Side-chain edits in a minibinder against a PRC-barrel domain-containing protein

Target, a PRC-barrel domain-containing protein from Bacillaceae: MRTFSLVKGLPVYELKSGSKLGEVCDLSISSKGTVKGLLIKKQTLFKKMNFIDIKNIVSFGWDGVMVGQQEVLEPIPEPPEYTIEHKRSLVGKMVMSAEGEKLGLIEDVYFMEELGTIVGYECTDGFFSDIKEGKRVVKTVQSPAIGKDAIIVNVKSM

Starting minibinder, 89 residues: QRKLRTRFVIFIIELRPKGADEPGYVFFRVRIDGDDVEVINATAANIEDLDIDVRLLSPTRLRITLTYTAPGGDDVNTYRDDAALDLAQ

Modelled complex:
């Protein structure tokens, strides 16, 4: 898994040519808690952001993001539902428990490279309670949806 | 760098227990304080016998290891993944 902070500002390279195509500037994130792809500032004089679908990324390296061919870099197909630092930003969004406890404000996200599943939120306020939780079976829950005003998570034992 | 700020992460991981038709989920909170990594609490759905191990392998790599069973199952399942991160910030 990767964080946005480590991916931000990385160059994007085409494996075939070794050419630099642009730089990662943000993530396109769905309300279902999935990174749909990378938002890229192109190498050219035109300053429009472009999009690379997460499925078209060959690897996330320490010094660069690798793609097979430059054609995977496309105009943004639709406005992102959320981004990390641009419109509908996740930074500063509240994470709350299902019992209404404030858990913190988002500083960064952890996501899986293959399908972009968000698997963690790093929080600045650190409202971690001293509650000791047993491990228990609960009713089925899906990954938390990203809401307009908050993200609700089930962190309390049942 | 040497004096790293305390970091707080809420992990939300989908699990695929052997022999189960439904996915399992685990929510757990981690405090990272220099070289110290602590799992504060956890909530789980559709899994049993959960053990959570989170440790730093290096200043840039956090390893998450979960062991668990399906509800009513005996087979131990393992989830393992490494997070790339920058603890020097």
């Amino acid at each position: 898994m990767r964080t946005f902070s480590l991916v931000k500002g990385l160059p994007v390279y085409e494996l075939k040519s070794g050419s630099k195509l642009g730089e990662v500037c943000d993530l396109s994130i769905s309300s279902k808690g999935t990174v749909k792809g990378l938002l890229i500032k192109k190498q050219t004089l035109f300053k429009k952001m472009n999009f690379i679908d997460i499925k078209n990324i060959v690897s996330f390296g320490w010094d660069g993001v690798m793609v097979g061919q430059q054609e995977v870099l496309e105009p943004i197909p639709e406005p992102p539902e959320y981004t990390i630092e641009h419109k509908r930003s996740l930074v500063g969004k509240m994470v709350m428990s299902a019992e209404g406890e404030k858990l913190g404000l988002i500083e960064d996200v952890y996501f899986m490279e293959e399908l972009g599943t968000i698997v963690g939120y790093e929080c600045t306020d650190g409202f971690f309670s001293d509650i000791k939780e047993g491990k228990r079976v609960v009713k089925t829950v899906q990954s938390p949806a990203i809401g307009k005003d908050a993200i609700i998570v089930n962190v309390k034992s049942m | 760098q040497r004096k790293l700020r305390t970091r707080f992460v809420i992990f939300i991981i989908e699990l695929r227990p052997k022999g189960a038709d439904e996915p399992g989920y685990v929510f757990f909170r981690v405090r990272i304080d220099g070289d110290d990594v602590e799992v504060i609490n956890a909530t789980a759905a559709n899994i049993e016998d959960l053990d959570i191990d989170v440790r730093l392998l290096s200043p840039t790599r956090l390893r998450i290891t979960l062991t668990y069973t399906a509800p009513g199952g005996d087979d131990v399942n393992t989830y393992r993944d490494d997070a790339a991160l920058d603890l020097a910030q």

The site has backbone pairing in two places. Binder strand 1 hydrogen-bonds to target V119, Y121 and C123, while strand 6 pairs with the target's N-terminal M1. Binder strands 2 and 3 lie against target F128 and the loop around target V138 and V141. All structures and binding effects described here are computed, and none has been measured. Each trial is compared with the reference, the best design so far, which is initially the starting sequence.

Trial 1. I64A shortens a strand 5 isoleucine that rests against target M1. The variant is predicted to bind more weakly and is set aside. Alanine keeps no steady contact with the target, and binder A84 loses its contact with target R2. The isoleucine probably supplies part of a nonpolar seat for the methionine.

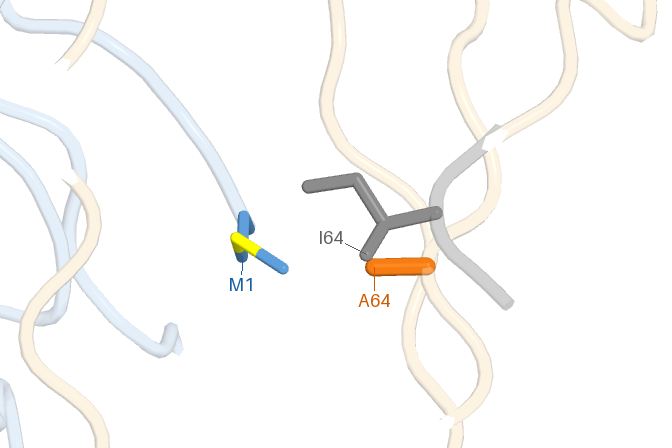
I64A beside target M1, with the old side chain in gray, the new one in orange and the target in blue. Only one of the repeated predictions is pictured each time, with dashes for its possible hydrogen bonds; a bond that most other predictions lack is treated as absent in the text.

Trial 2. D81F puts an aromatic ring in place of a strand 6 aspartate that also touches target M1. Predicted affinity falls sharply, and the reference stands. The variant cannot be placed on the target with confidence, so no contacts explain the loss. The ring may simply be too large for the space.

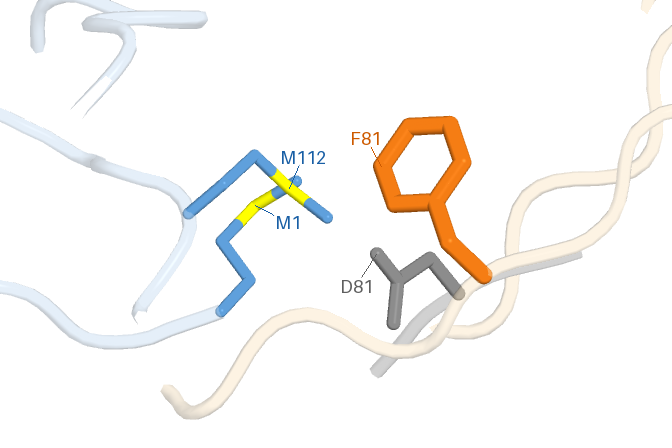
D81F with target M1 and M112.

Trial 3. F8Y+I12F+R29V alters strands 1 and 2. Binder F8 and R29 both lie against target F128, while I12 touches target Y121 and P144. Predicted binding is improved, and this variant becomes the reference. Y8 and V29 still meet target F128. F12 keeps the isoleucine's contacts and adds packing against target I118, V119 and G120. Fuller coverage of this nonpolar patch is a plausible cause, although the trial does not separate the three edits.

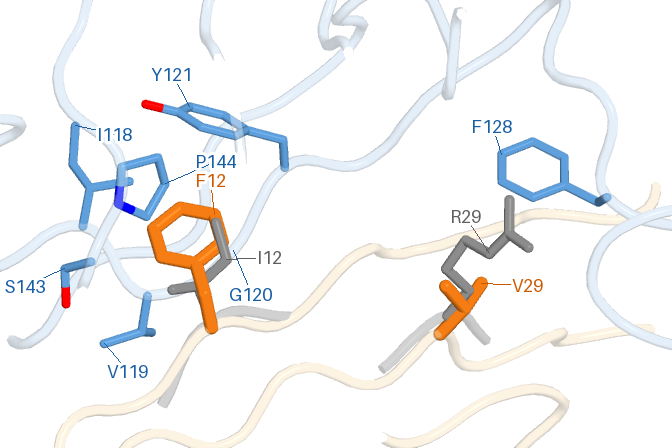
I12F and R29V with target I118, V119, G120, Y121, F128 and P144.

Trial 4. R5E+V9D+F11W changes a loop arginine that forms a salt bridge with target E107, along with two strand 1 residues: V9 touches target Y110 and E122, and F11 touches the same tyrosine. The result is a far poorer predicted binder, and none of the edits is kept. No reliable bound arrangement emerges. The new acids could be repelled by target E107 and E122, and tryptophan could crowd target Y110, but these remain conjectures.

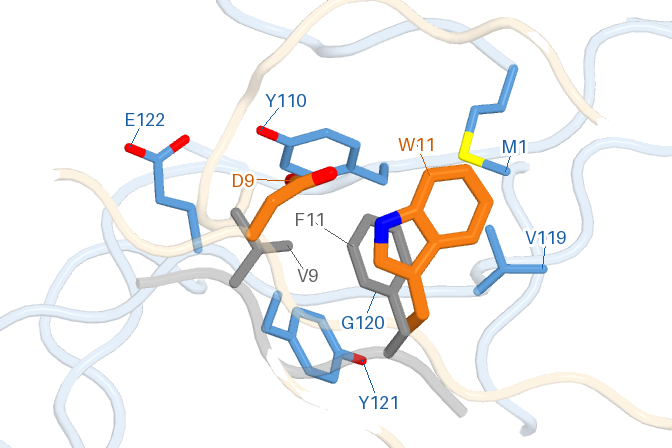
F11W and V9D laid onto the reference pose, near target M1, Y110, Y121 and E122.

Trial 5. F27M+E38Q+A83M spans strands 2, 3 and 6. Binder F27 contacts target V138, T140 and V153, E38 forms a salt bridge with target K132, and A83 sits against target M1 and Y110. Together the edits are predicted to diminish binding, and they are dropped. M27 meets target V153 and V155, Q38 has no steady partner, and M83 retains only target M1. The binder shifts, and its F11, T60 and I64 lose contacts. Extra bulk at position 83 may drive the shift, but the other edits could contribute.

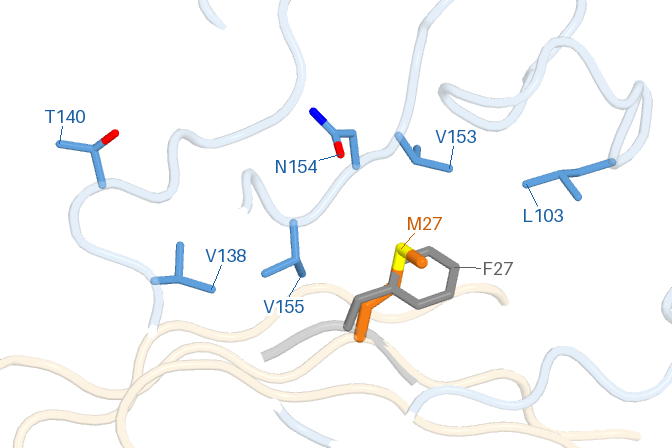
F27M among target L103, V138, T140, V153 and V155.

Trial 6. V9L lengthens the strand 1 valine lying against target Y110 and E122. Predicted binding is reduced, so valine stays. Leucine reaches the same residues, but binder R7 no longer packs against target E122, nor binder T60 against target W62. The compact, beta-branched valine probably fits better, and it is also intrinsically well suited to a strand.

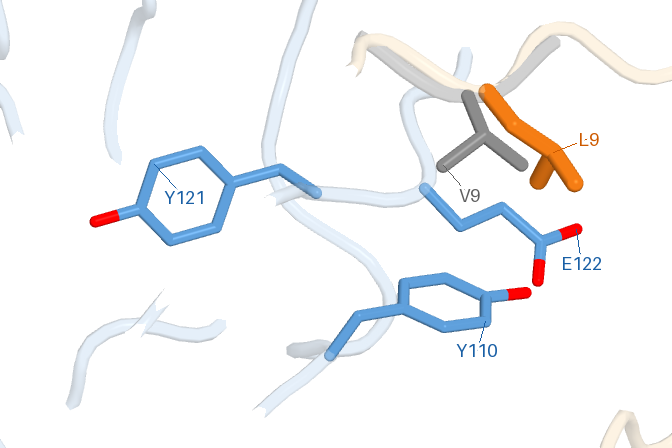
V9L with target Y110, Y121 and E122.

Trial 7. V9T+A84I gives that valine's position a hydroxyl and enlarges a strand 6 alanine, which touches target W62 and shares a backbone hydrogen bond with target M1. This variant is predicted to bind much more weakly and is discarded. T9 keeps the valine's partners, whereas I84 loses steady contact, including the hydrogen bond. Binder F11, T60 and I64 lose contacts too. Disrupted pairing at the target's N-terminus is a likely cause, though burying a hydroxyl may add to the cost.

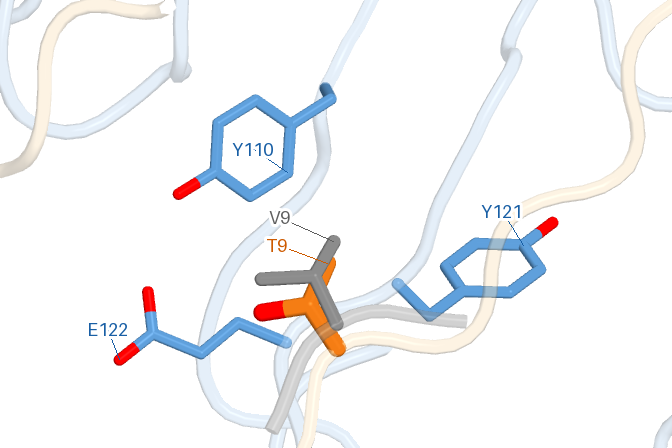
V9T with target Y110, Y121 and E122.

Trial 8. I13Q places an amide at a strand 1 position where isoleucine only grazes target V119. Predicted affinity falls, and the edit is not kept. Glutamine makes fuller contact with that valine, while binder N41 loses target I131. Added contact may bring little benefit when it sets a polar group against a nonpolar surface.

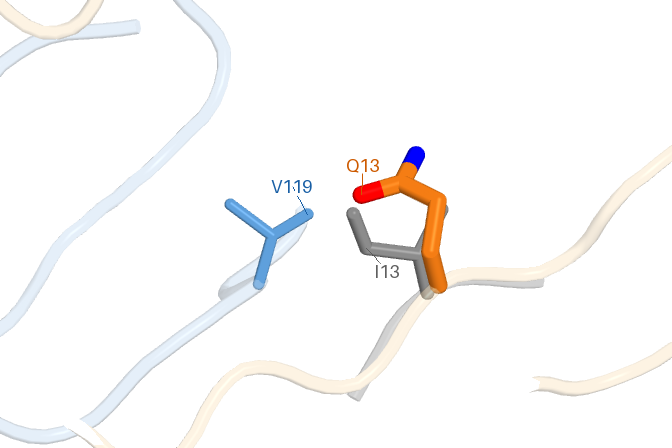
I13Q beside target V119.

Trial 9. I13F replaces the same isoleucine, at the edge of target V119, with an aromatic residue. The variant is predicted to bind more tightly and becomes the reference. F13 lies against both target V119 and M1. The ring appears to offer both reach and nonpolar character, bridging the target segments paired with binder strands 1 and 6.

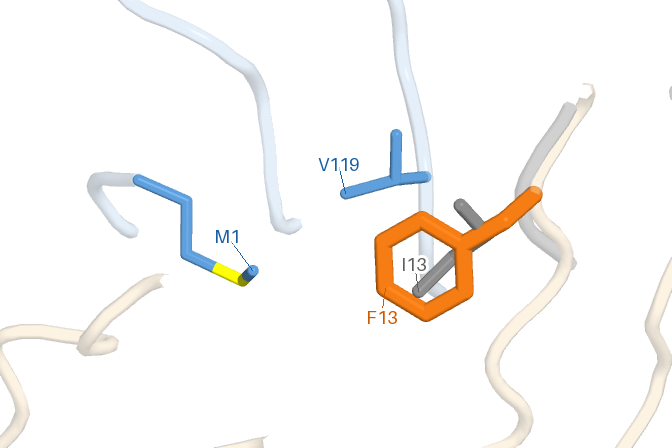
I13F with target M1 and V119.

Trial 10. D81V+D86K replaces two acids. Binder D81 touches target M1, hydrogen-bonds to its backbone and lies near the like-charged target E113, while D86, in a binder loop, just brushes target L6. Predicted affinity rises, and both edits enter the reference. V81 contacts target M1 and M112, and K86 settles against target S5 and L6. Relief of repulsion and added packing could both help, and neither edit can be credited alone. Valine seems to fit where the phenylalanine of trial 2 may not.

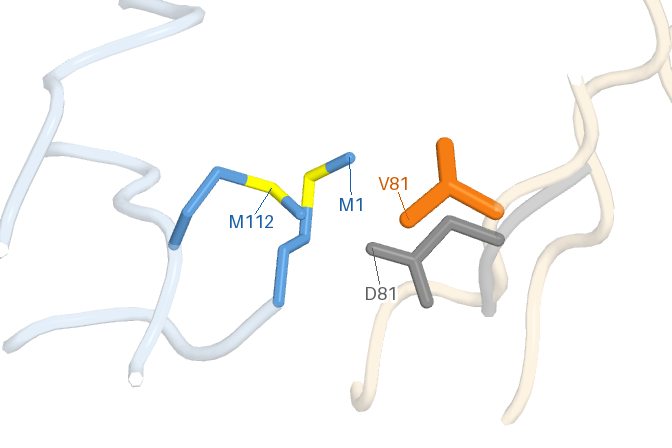
D81V with target M1 and M112.

Trial 11. F27W enlarges the strand 2 ring that contacts target V138, T140 and V153. Predicted binding is essentially unchanged, and the reference keeps phenylalanine. Tryptophan finds different partners in target V141, P144 and N154. Binder N41 gains a hydrogen bond to the backbone of target K132, while binder E38 loses its salt bridge to that lysine. The gains and losses seem to balance.

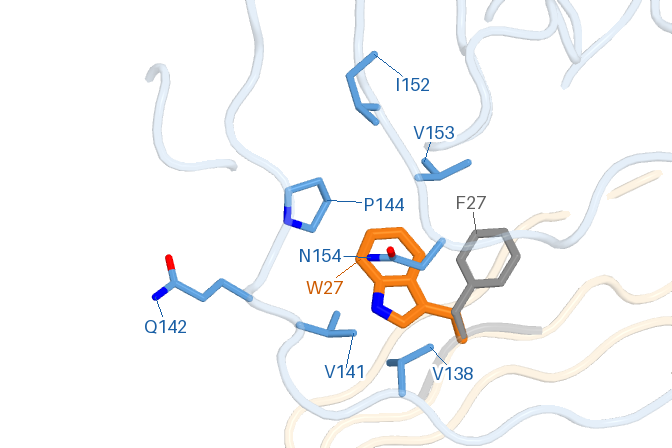
F27W among target V138, V141, P144, V153 and N154.

Trial 12. R31Y removes a strand 2 positive charge that sits close to another, target K132. The variant is a poorer predicted binder, so arginine remains. Tyrosine makes no lasting target contact, and binder A45 loses target V141. The contacts do not clearly explain why removing an apparent repulsion carries a cost.

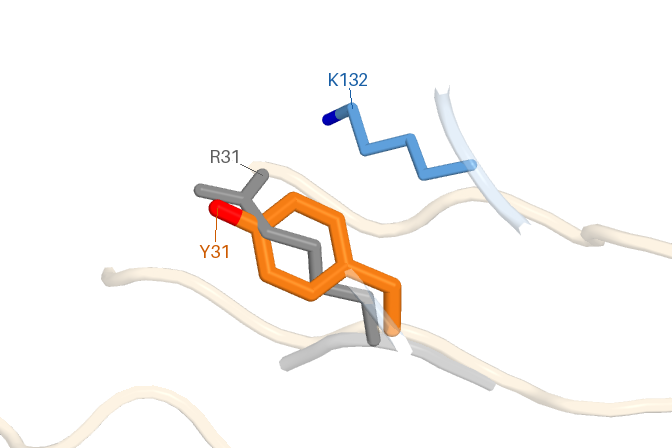
R31Y beside target K132.

Trial 13. F12I+E38A+A83W restores isoleucine where binder F12 covers target I118 through Y121 and P144. It also removes the acid paired with target K132 and enlarges the alanine beside target M1 and Y110. Predicted binding is greatly reduced, and the reference holds. I12 keeps its backbone hydrogen bond but packs only against target Y121 and P144. A38 has no steady contact, and W83 retains the alanine's partners. Lost coverage at position 12 and crowding at 83 would agree with trials 3 and 5, but the share of each edit is unknown.

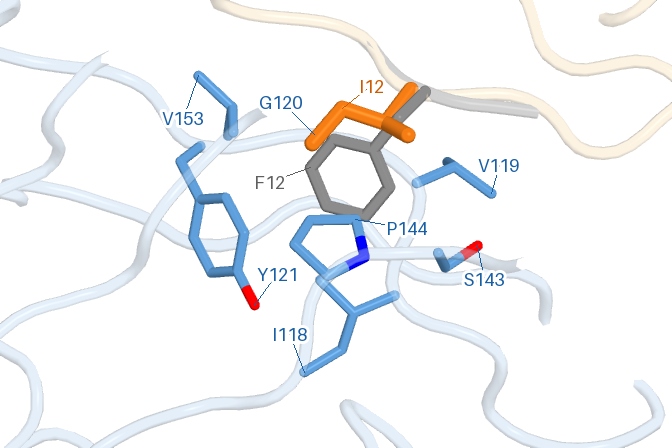
F12I with target I118, V119, G120, Y121 and P144.

Trial 14. A83R changes only the alanine against target M1 and Y110. The edit is predicted to diminish binding severely and is rejected. Arginine touches target M1 and R2 but loses target Y110, and its charge lies close to that of target R2. Binder D82 loses its backbone hydrogen bond to target M1, and binder F13 no longer reaches that residue. Bulk and repulsion probably combine to unsettle the pairing with strand 6.

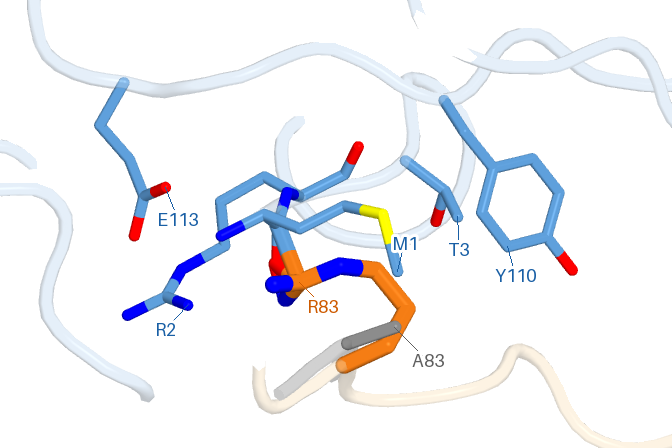
A83R among target M1, R2, T3, Y110 and E113.

Trial 15. F13I+A84E replaces the ring spanning target M1 and V119, together with the alanine that pairs with the backbone of target M1 and touches target R2. Predicted affinity falls, and neither edit is carried forward. I13 only skims target V119. E84 keeps the alanine's contacts and adds target W62, but forms no salt bridge with target R2. Trial 9 suggests that losing the ring accounts for at least part of the decline, leaving the glutamate's own effect uncertain.

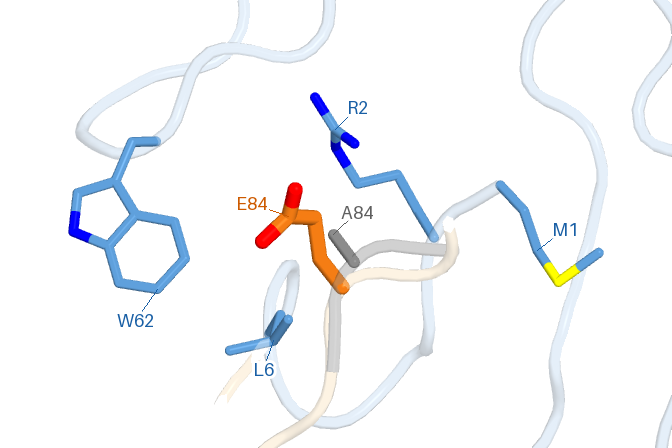
A84E among target M1, R2, L6 and W62.

The best design overall is the reference from trial 10, which carries F8Y+I12F+I13F+R29V+D81V+D86K. It is a far better predicted binder than the starting design, and its interface is modelled with confidence.

Final sequence: QRKLRTRYVIFFFELRPKGADEPGYVFFVVRIDGDDVEVINATAANIEDLDIDVRLLSPTRLRITLTYTAPGGDDVNTYRVDAALKLAQ

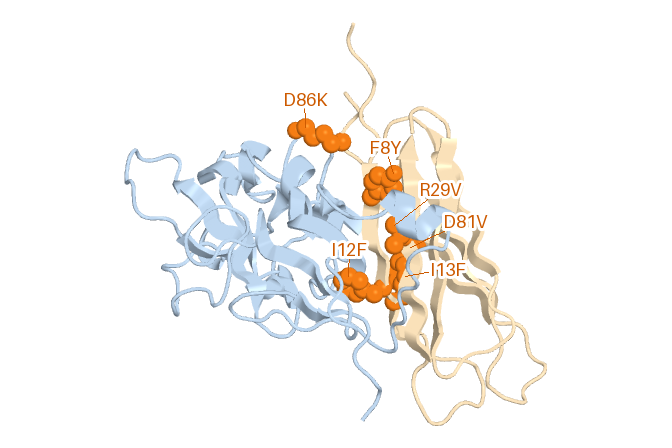
The whole final complex, with the target in pale blue, the binder in pale orange and the side chains that differ from the start as orange spheres.

The predictions favor a binder that preserves backbone pairing along strands 1 and 6 and surrounds it with well-fitted nonpolar side chains. On binder strand 1, that means valine at 9 against target Y110 and E122, and phenylalanine at 13 across target M1 and V119. Phenylalanine at 12, valine at 81 and lysine at 86 also belong to the favored pattern, as do Y8 and V29 beside target F128, though their support comes only from combined edits. Binder position 27 accepts either phenylalanine or tryptophan.

Around target M1, side-chain size appears especially important. The predictions favor keeping isoleucine at binder position 64 and alanine at 83 and, less certainly, at 84. They argue against phenylalanine at 81, a long basic residue at 83, glutamine at 13, leucine at 9 and tyrosine in place of R31. More tentatively, they also disfavor new acids facing target E107 and E122.